The target is the bacterial molecular chaperone DnaJ, possibly just one domain of it.

Target sequence: MSEAKIAQFLALKEAHPQSEMPRWTLATTYAELGRHDEAIAEFQALISMKPDYCVAYLHMGSSLLEADRPEDAIEVLEQARQLAIDQSHTAPRQEAEMLLEQAREELE

Starting nanobody, numbered sequentially along the chain: DVQLVESGGGLVQPGGSLRLSCAASESIKRFVVLAWYRQGPGEQRELVAVIVKGGDTNYADSVKGRFTISRDNAKNMVYLLMSNLRPEDTAVYYCNRVNLGPWGQGTQVTVSS

Modelled complex:
């Protein structure tokens, strides 16, 4: 059950505040449930812990778009794109570029 | 491009304090992440402190409890308050958006007894 999974990982997060794994699991679970504000908060914490973690920016950007915040999404997705370029990660780069196009279209 | 200009470095005794400043050429309100890095002689540039738009911060273990990063969106400034400085903190300090945009010249901090 998703609520039991969330409760389990909230407890792990409290017990291990320096661990990325509980926050990652919470963030992706919240996003899957459409709880985007909560997902964004966990992705922000992950970014503070690993600011060059490209995938965290991608997922945060996707949640920002789902939350109808395309201007904020552009800032995050540009960061993801640049990190993917610097790290030679083709698939994350392509996804960031696609999401950037979507975000800009929403601002029209 | 957004320019970030570091200042506030200097020579200080061990145990002393300094506040570094980072002035932005544009509004920083929209920036997702801002960070302080440092590079000692012959060393790689290392992350010292991070602040994320939502307010979350993180610090290198070597500076936890001694350094505080903050941002002032109204003044377009990022700060690093450094307390209880040690000779090991000697480095050029840089402000950056985590590899987004050009690196500034940095500001030298020298902690010498």
């Amino acid at each position: 059950m998703s609520e039991a999974k969330i409760a389990q990982f909230l407890a792990l997060k409290e017990a291990h505040p320096q661990s990325e794994m509980p926050r990652w699991t919470l963030a992706t679970t919240y996003a899957e449930l459409g709880r985007h504000d909560e997902a964004i908060a966990e992705f922000q914490a992950l970014i503070s812990m690993k600011p060059d973690y490209c995938v965290a920016y991608l997922h945060m950007g996707s949640s920002l778009l789902e939350a109808d915040r395309p201007e904020d999404a552009i800032e995050v997705l540009e960061q993801a794109r640049q990190l993917a370029i610097d790290q030679s990660h083709t698939a994350p780069r392509q996804e960031a570029e696609m999401l950037l196009e979507q975000a800009r279209e929403e601002l029209e | 491009d957004v320019q970030l200009v570091e200042s506030g470095g200097g020579l200080v005794q061990p145990g002393g304090s300094l506040r570094l400043s980072c002035a932005a050429s544009e509004s920083i309100k929209r920036f997702v992440v801002l960070a302080w890095y440092r590079q000692g002689p012959g060393e790689q540039r290392e992350l010292v402190a991070v602040i994320v738009k939502g307010g979350d911060t993180n610090y290198a273990d070597s500076v936890k409890g001694r350094f505080t990063i903050s941002r002032d969106n109204a003044k377009n400034m990022v700060y690093l308050l450094m307390s209880n400085l040690r000779p090991e903190d000697t480095a050029v300090y840089y402000c950056n958006r985590v590899n987004l945009g050009p690196w500034g010249q940095g500001t030298q901090v020298t902690v010498s007894s």

All structures and outcomes here were computed rather than measured, so every statement about binding is a prediction.

## Trial 1: V32T, V50P and N58D

Combining V32T in CDR1 with V50P and N58D in CDR2 was predicted to be strongly deleterious. The variant could not be placed on the target with confidence. In the starting binder, V32 had rested against target E75 and V76, V50 had met target P51, and N58 had hydrogen-bonded to the backbone of target S48.

Threonine made the first contact more polar, proline could have distorted the strand, and aspartate lacked asparagine's side-chain hydrogen-bond donor. Any of these might have been responsible. The starting design remained the best design so far.

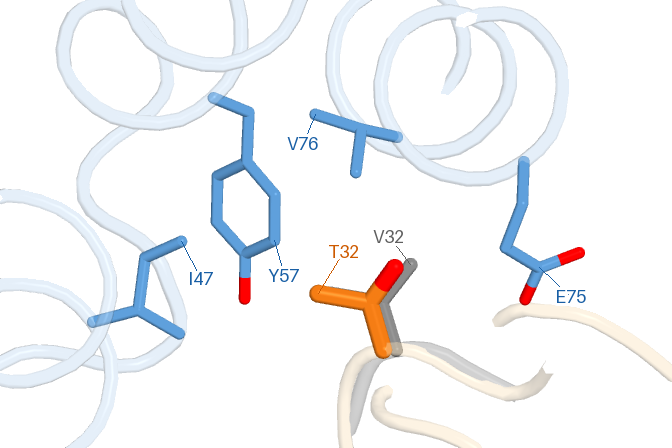
V32T near target I47, Y57, E75 and V76, with the old side chain in gray, the new one in orange and target residues in blue. Throughout, dashed lines are the polar contacts of just the one model drawn; some don't hold up in repeat predictions, and the text doesn't count them.

## Trial 2: D56T

The CDR2 substitution D56T was inferior by the score. The binder's aspartate had sat against target A45, whereas threonine only grazed target Q44, A45 and S48. A backbone hydrogen bond to target Q44 also shifted from binder G54 to K53. These small rearrangements did not clearly explain the decline, and the starting design was kept.

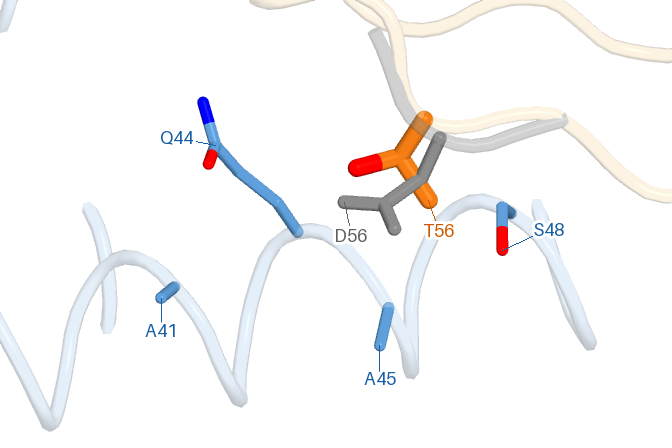
D56T with target A41, Q44, A45 and S48.

## Trial 3: V98L

In CDR3, V98L was expected to hurt badly. Valine had touched target P51 with its side chain while its backbone hydrogen-bonded to target Q79. With leucine, no reliable binding arrangement emerged. Leucine is just as nonpolar but reaches farther and branches later, so the site may have been sensitive to shape. V98 stayed.

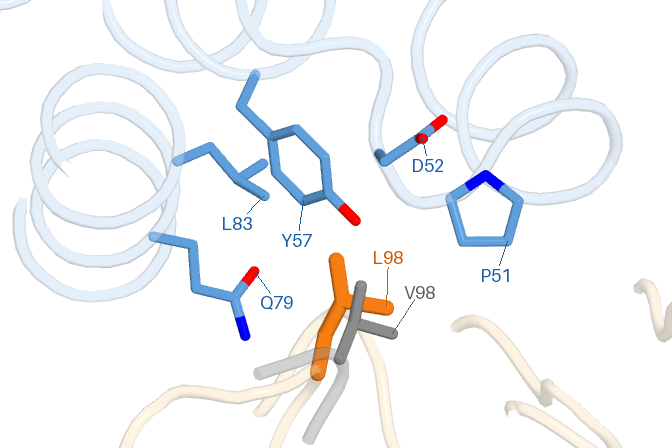
V98L among target P51, D52, Y57, Q79 and L83.

## Trial 4: K53S

K53S, in CDR2, was predicted to strengthen binding. The binder gave up the lysine's salt bridge with target D72, and serine hydrogen-bonded to target Q44 instead, while the G54 backbone lost its bond to that residue. Meanwhile, binder R30 formed new salt bridges with target E71 and D72.

Target D72 therefore still had a positive partner. Removing the lysine may have let the arginine make fuller use of this acidic patch. The K53S variant became the best design so far.

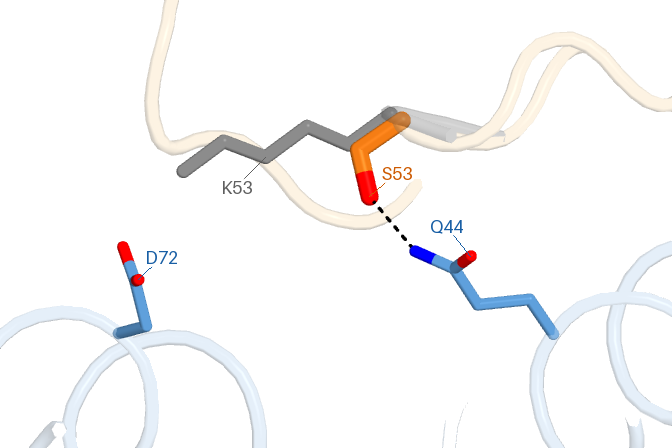
K53S with target Q44 and D72.

## Trial 5: V33F

The predicted effect of V33F in CDR1 was strongly negative. Valine had made only light contact with target Y57 and Q79, and the phenylalanine variant had no dependable position on the target. Light contact need not mean spare room: a rigid aromatic ring was probably too large for the gap. The substitution was dropped.

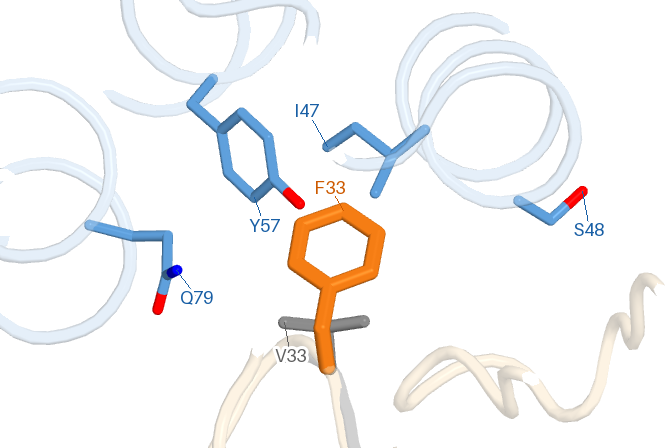
V33F laid onto the earlier design's pose, with target I47, S48, Y57 and Q79.

## Trial 6: F31I, V50L and R97Q

One substitution in each CDR, F31I, V50L and R97Q, gave a design far inferior by the score. Its placement was too uncertain for new contacts to be read. Binder F31 had only brushed target E75, but V50 had lain against target P51, and R97 had supplied a salt bridge to target E75 and a backbone hydrogen bond to target Q79.

Crowding by leucine or loss of the arginine's charge could have mattered, though the effects could not be separated. None of the three was retained.

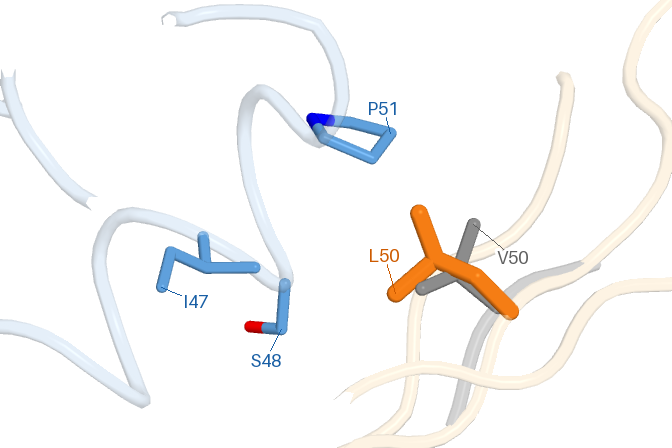
V50L laid onto the earlier design's pose, with target I47, S48 and P51.

## Trial 7: N99R

N99R in CDR3 was predicted to be beneficial. Asparagine had scarcely reached target Q82 and D86. Arginine hydrogen-bonded to target Q79 and lay against Q82, suggesting that its long side chain and polar tip suited this glutamine-rich helix.

Nearby, binder L100 traded its contacts with target Q79 and Q82 for a backbone hydrogen bond to D86. Binder V98 picked up target D52, and V33 settled against target Y57. Although binder R30 lost its salt bridge to target E71, this became the best design so far, carrying K53S and N99R.

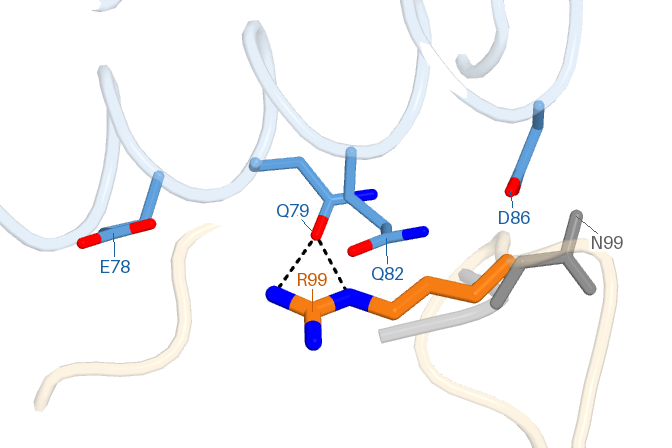
N99R with target E78, Q79, Q82 and D86.

## Trial 8: V98I

V98I was predicted to weaken binding. Isoleucine preserved valine's contacts with target P51 and D52 and the backbone hydrogen bond to target Q79, and binder V33 even gained a contact with target I47. The contacts thus offered no explanation. Together with the larger setback from leucine, the result suggested a snug site with little tolerance for an extra carbon. Valine was kept.

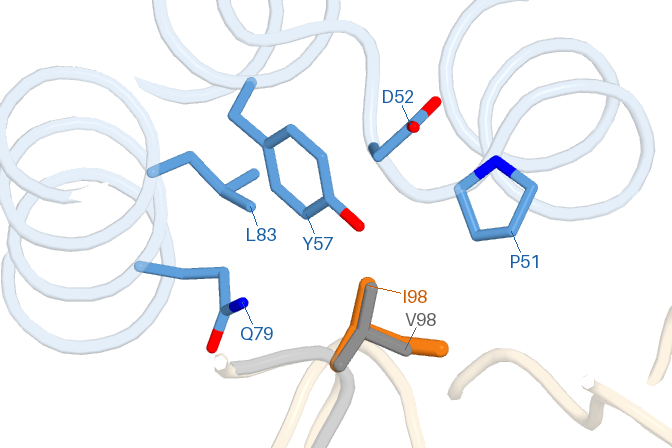
V98I among target P51, D52, Y57, Q79 and L83.

## Trial 9: G55S

The CDR2 substitution G55S was predicted to be neutral. Neither glycine nor serine made lasting contact with the target, so the added hydroxyl apparently had nothing there to engage or obstruct. The best design so far kept its glycine.

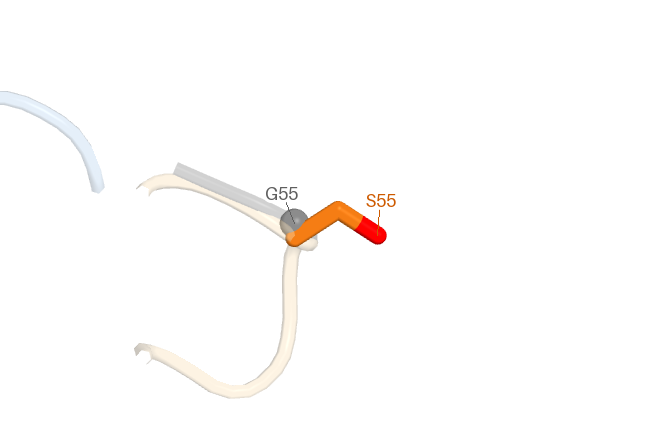
G55S, with no target residue close enough to be drawn.

## Trial 10: F31V, D56T and G101S

F31V in CDR1, D56T in CDR2 and G101S in CDR3 were together superior by the score. Binder positions 31 and 101 had no persistent target contact before or after. Position 56 again exchanged its contact with target A45 for glancing ones with Q44, A45 and S48, and the backbone of binder S53 gained a hydrogen bond to target Q44.

D56T alone had been expected to hurt in the starting design, so either its effect depended on context or its companions outweighed it. Subtle changes in loop shape were possible, but no single substitution could be credited. All three joined K53S and N99R in the best design so far.

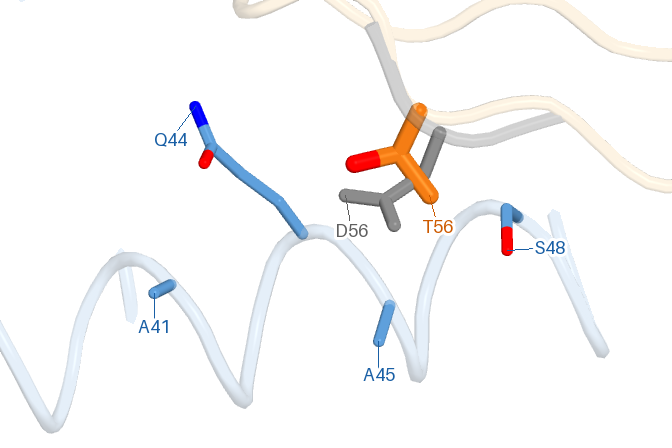
D56T with target A41, Q44, A45 and S48.

## Trial 11: R99Y

R99Y was predicted to weaken binding greatly. Where arginine had engaged target Q79 and Q82, tyrosine hydrogen-bonded to target D52 and leaned on D52 and L83. Binder V98 lost its own contact with target D52, and L100 lost both its side-chain contact and its backbone bond with target D86.

The ring seemed to have found new partners at the expense of the surrounding loop. R99 was retained.

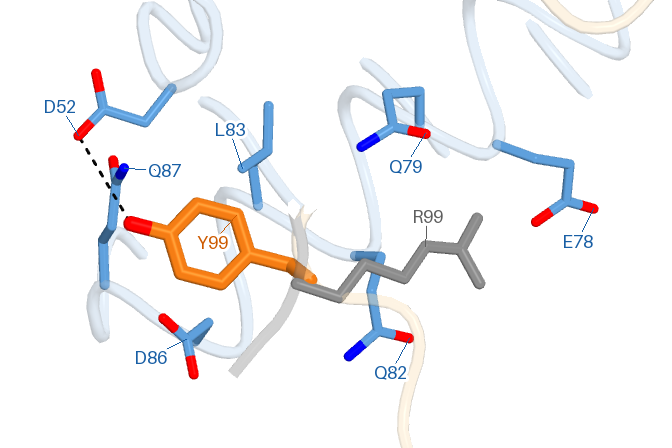
R99Y with target D52, E78, Q79, Q82, L83, D86 and Q87.

## Trial 12: T57Y

T57Y in CDR2 left the score about level. Both side chains merely skimmed target S48, although binder T56 drew closer to target Q44 and A45. The position apparently had room for a ring but little for it to bind, and the substitution was not carried forward.

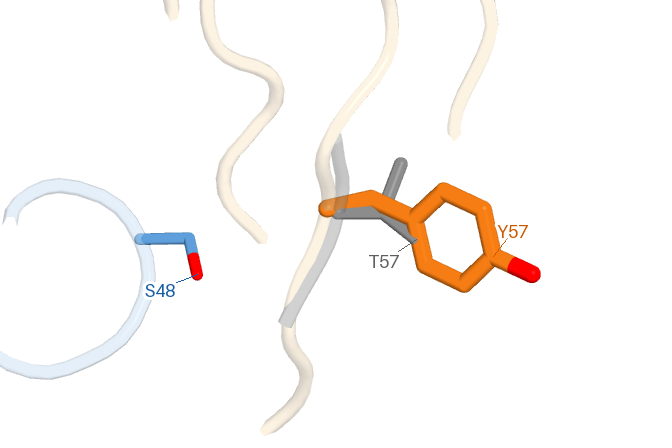
Binder substitution T57Y beside target S48.

## Trial 13: S53E, T57P and R99A

The combination of S53E, T57P and R99A was expected to hurt severely. No trustworthy complex was obtained. Previously, the binder's S53 backbone had bonded to target Q44, T57 had just reached target S48, and R99 had held target Q79 and Q82.

Glutamate brought negative charge toward an acidic region, proline constrained CDR2, and alanine removed the arginine's reach. Each was a plausible cause, and the best design so far was unchanged.

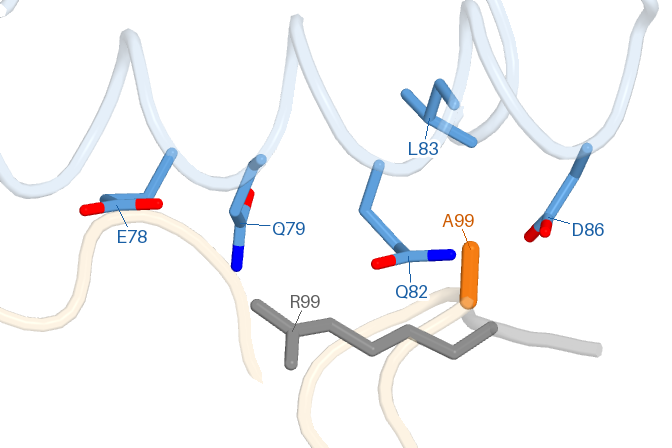
R99A with target E78, Q79, Q82, L83 and D86.

## Trial 14: V33M, V50N and G54Q

V33M, V50N and G54Q had a large negative predicted effect, and the variant's position on the target was uncertain. Binder V33 had nestled against target Y57 and Q79, V50 had covered target P51, and G54 had been at the fringe of target Q44.

The set lengthened one compact nonpolar side chain, made another polar and removed a flexible glycine. The result fitted a preference for valine at 33 and 50 without proving it, and the set was discarded.

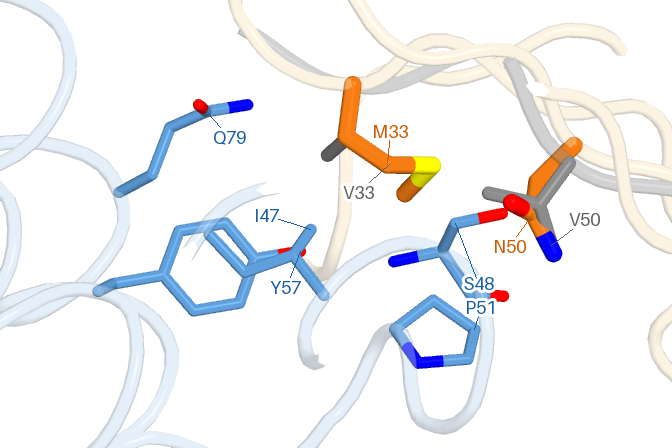
V33M and V50N with target I47, S48, P51, Y57 and Q79.

## Trial 15: V52T, T57R and N58S

Three CDR2 substitutions, V52T, T57R and N58S, were predicted to be deleterious together. Binder T52 kept valine's contacts with target Q44, I47 and S48 and added a hydrogen bond to Q44. R57, like threonine, hardly met target S48. Binder S58 still touched target S48 but lacked asparagine's bond to its backbone.

Elsewhere, the backbone bond to target Q44 passed from binder S53 to G54, while binder V33 and T56 gained contacts with target I47 and Q44, respectively. Losing the asparagine's bond or placing a hydroxyl beside nonpolar target I47 may have outweighed these gains. The variant was set aside.

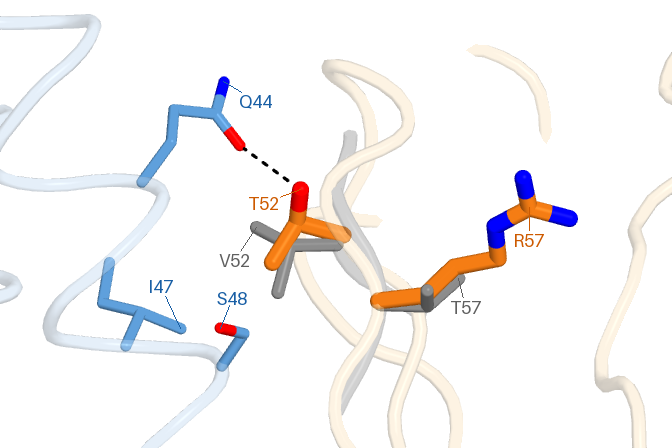
V52T and T57R with target Q44, I47 and S48.

## Trial 16: T56Q

T56Q made essentially no difference to predicted binding. The longer glutamine lay against target Q44 and A45, which threonine had only grazed, and hydrogen-bonded to the backbone of target A41. However, binder S53 lost its backbone bond to target Q44, so gain and loss may have cancelled. T56 stayed.

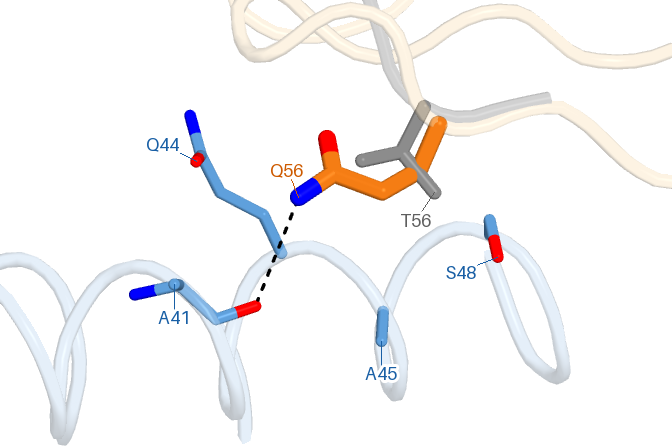
T56Q with target A41, Q44, A45 and S48.

## Trial 17: V32R, S53A and R97I

With V32R, S53A and R97I, the design was markedly inferior by the score, and no credible docking was found. Binder V32 had fitted against target Y57, V76 and Q79, a partly nonpolar site that probably suited a long, charged arginine poorly.

Binder S53 and R97 had bonded through their backbones to target Q44 and Q79, respectively. New side chains could in principle keep such bonds, but might have altered the loops. The cause remained unresolved, and none was adopted.

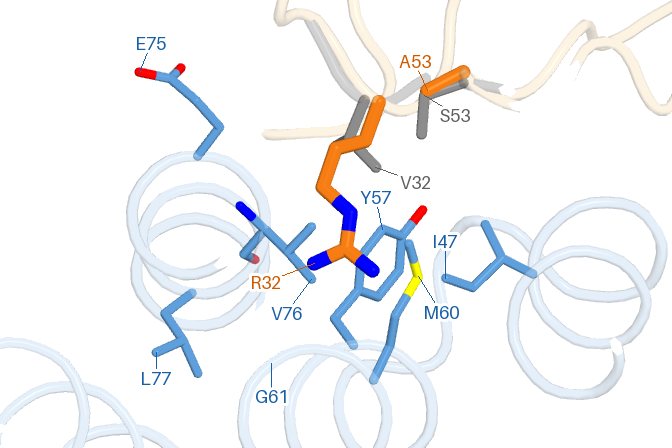
V32R and S53A laid onto the earlier design's pose, with target I47, Y57, M60, G61, E75, V76 and L77.

## Trial 18: R97S, V98T and R99T

Changing three consecutive CDR3 residues through R97S, V98T and R99T was predicted to be highly deleterious, with no convincing bound structure. All three original residues had hydrogen-bonded to target Q79, with V98 also touching target P51 and D52, and R99 touching Q82.

The replacements removed two positive charges facing an acidic target and made the valine's contact surface more polar. These likely costs could not be told apart, and the existing loop was kept.

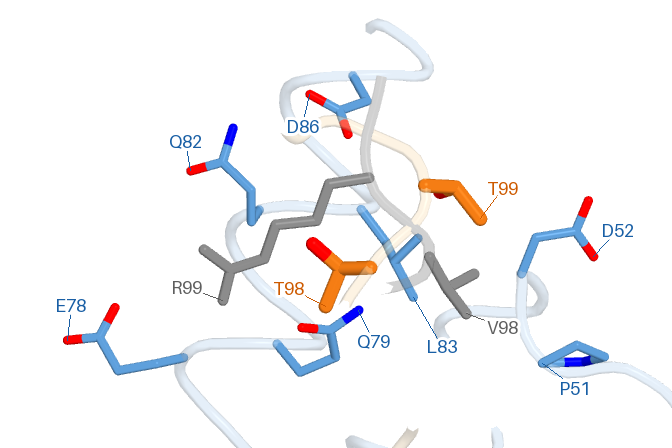
V98T and R99T laid onto the earlier design's pose, with target P51, D52, E78, Q79, Q82, L83 and D86.

## Trial 19: R99G

R99G was expected to weaken binding sharply. Glycine made no stable target contact, so the arginine's interactions with target Q79 and Q82 disappeared. The backbone hydrogen bonds from binder V98 to target Q79 and from binder L100 to target D86 went too. As with tyrosine, the damage spread to both neighbours, suggesting that arginine helped hold the whole loop in place. The substitution was not kept.

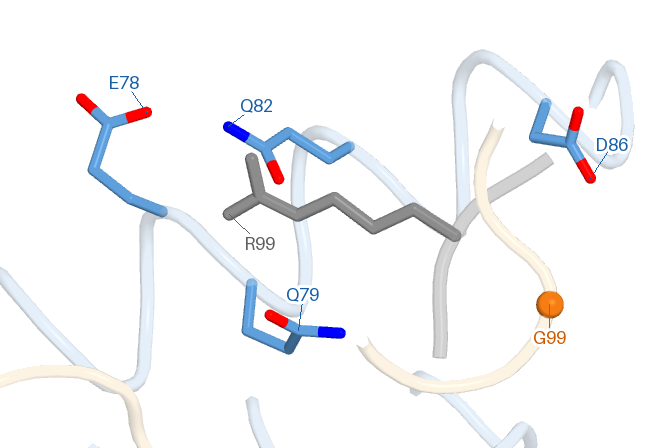
R99G with target E78, Q79, Q82 and D86.

## What this target wants from a binder

The overall best design came from trial 10 and carried F31V, K53S, D56T, N99R and G101S. It was far superior to the start by the score, and its interface was modelled with confidence.

Final sequence: DVQLVESGGGLVQPGGSLRLSCAASESIKRVVVLAWYRQGPGEQRELVAVIVSGGTTNYADSVKGRFTISRDNAKNMVYLLMSNLRPEDTAVYYCNRVRLSPWGQGTQVTVSS

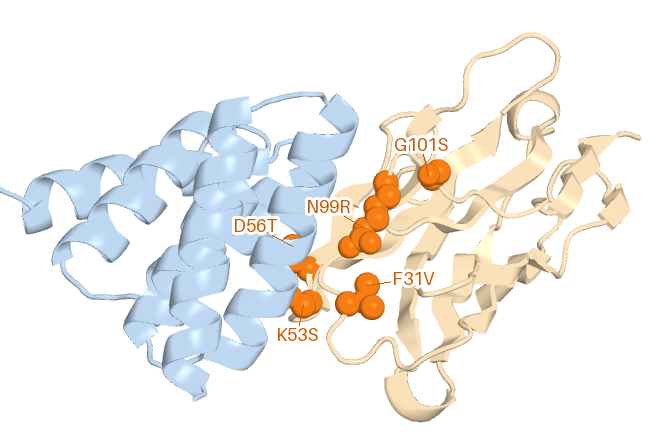
The whole final complex, with the target in pale blue, the binder in pale orange and side chains that differ from the start as orange spheres.

The predictions favored compact nonpolar side chains at the centre of the interface. Binder V32 and V33 met target Y57 and Q79, V52 met target Q44, I47 and S48, and V50, V98 and framework L47 gathered around target P51. The evidence for keeping valine was clearest at 33 and 98, where single substitutions to larger residues were expected to hurt. Positions 32, 50 and 52 were changed only in combinations.

Around that centre, the predictions favored well-placed polar residues. Binder R30 paired with target E71 and D72, serine was preferred to lysine at 53 near target Q44, and N58 bonded to the backbone of target S48. In CDR3, arginine was the best residue tried at 99, in a stretch from binder R97 to L100 that hydrogen-bonded to target Q79 and D86.

Binder positions 55, 56 and 57 each accepted a substitution with little predicted effect. The changes to avoid, by these predictions, were added bulk at the central valines and replacements for R99 that cost its neighbours their hold on the target, even when the new side chain made contacts of its own.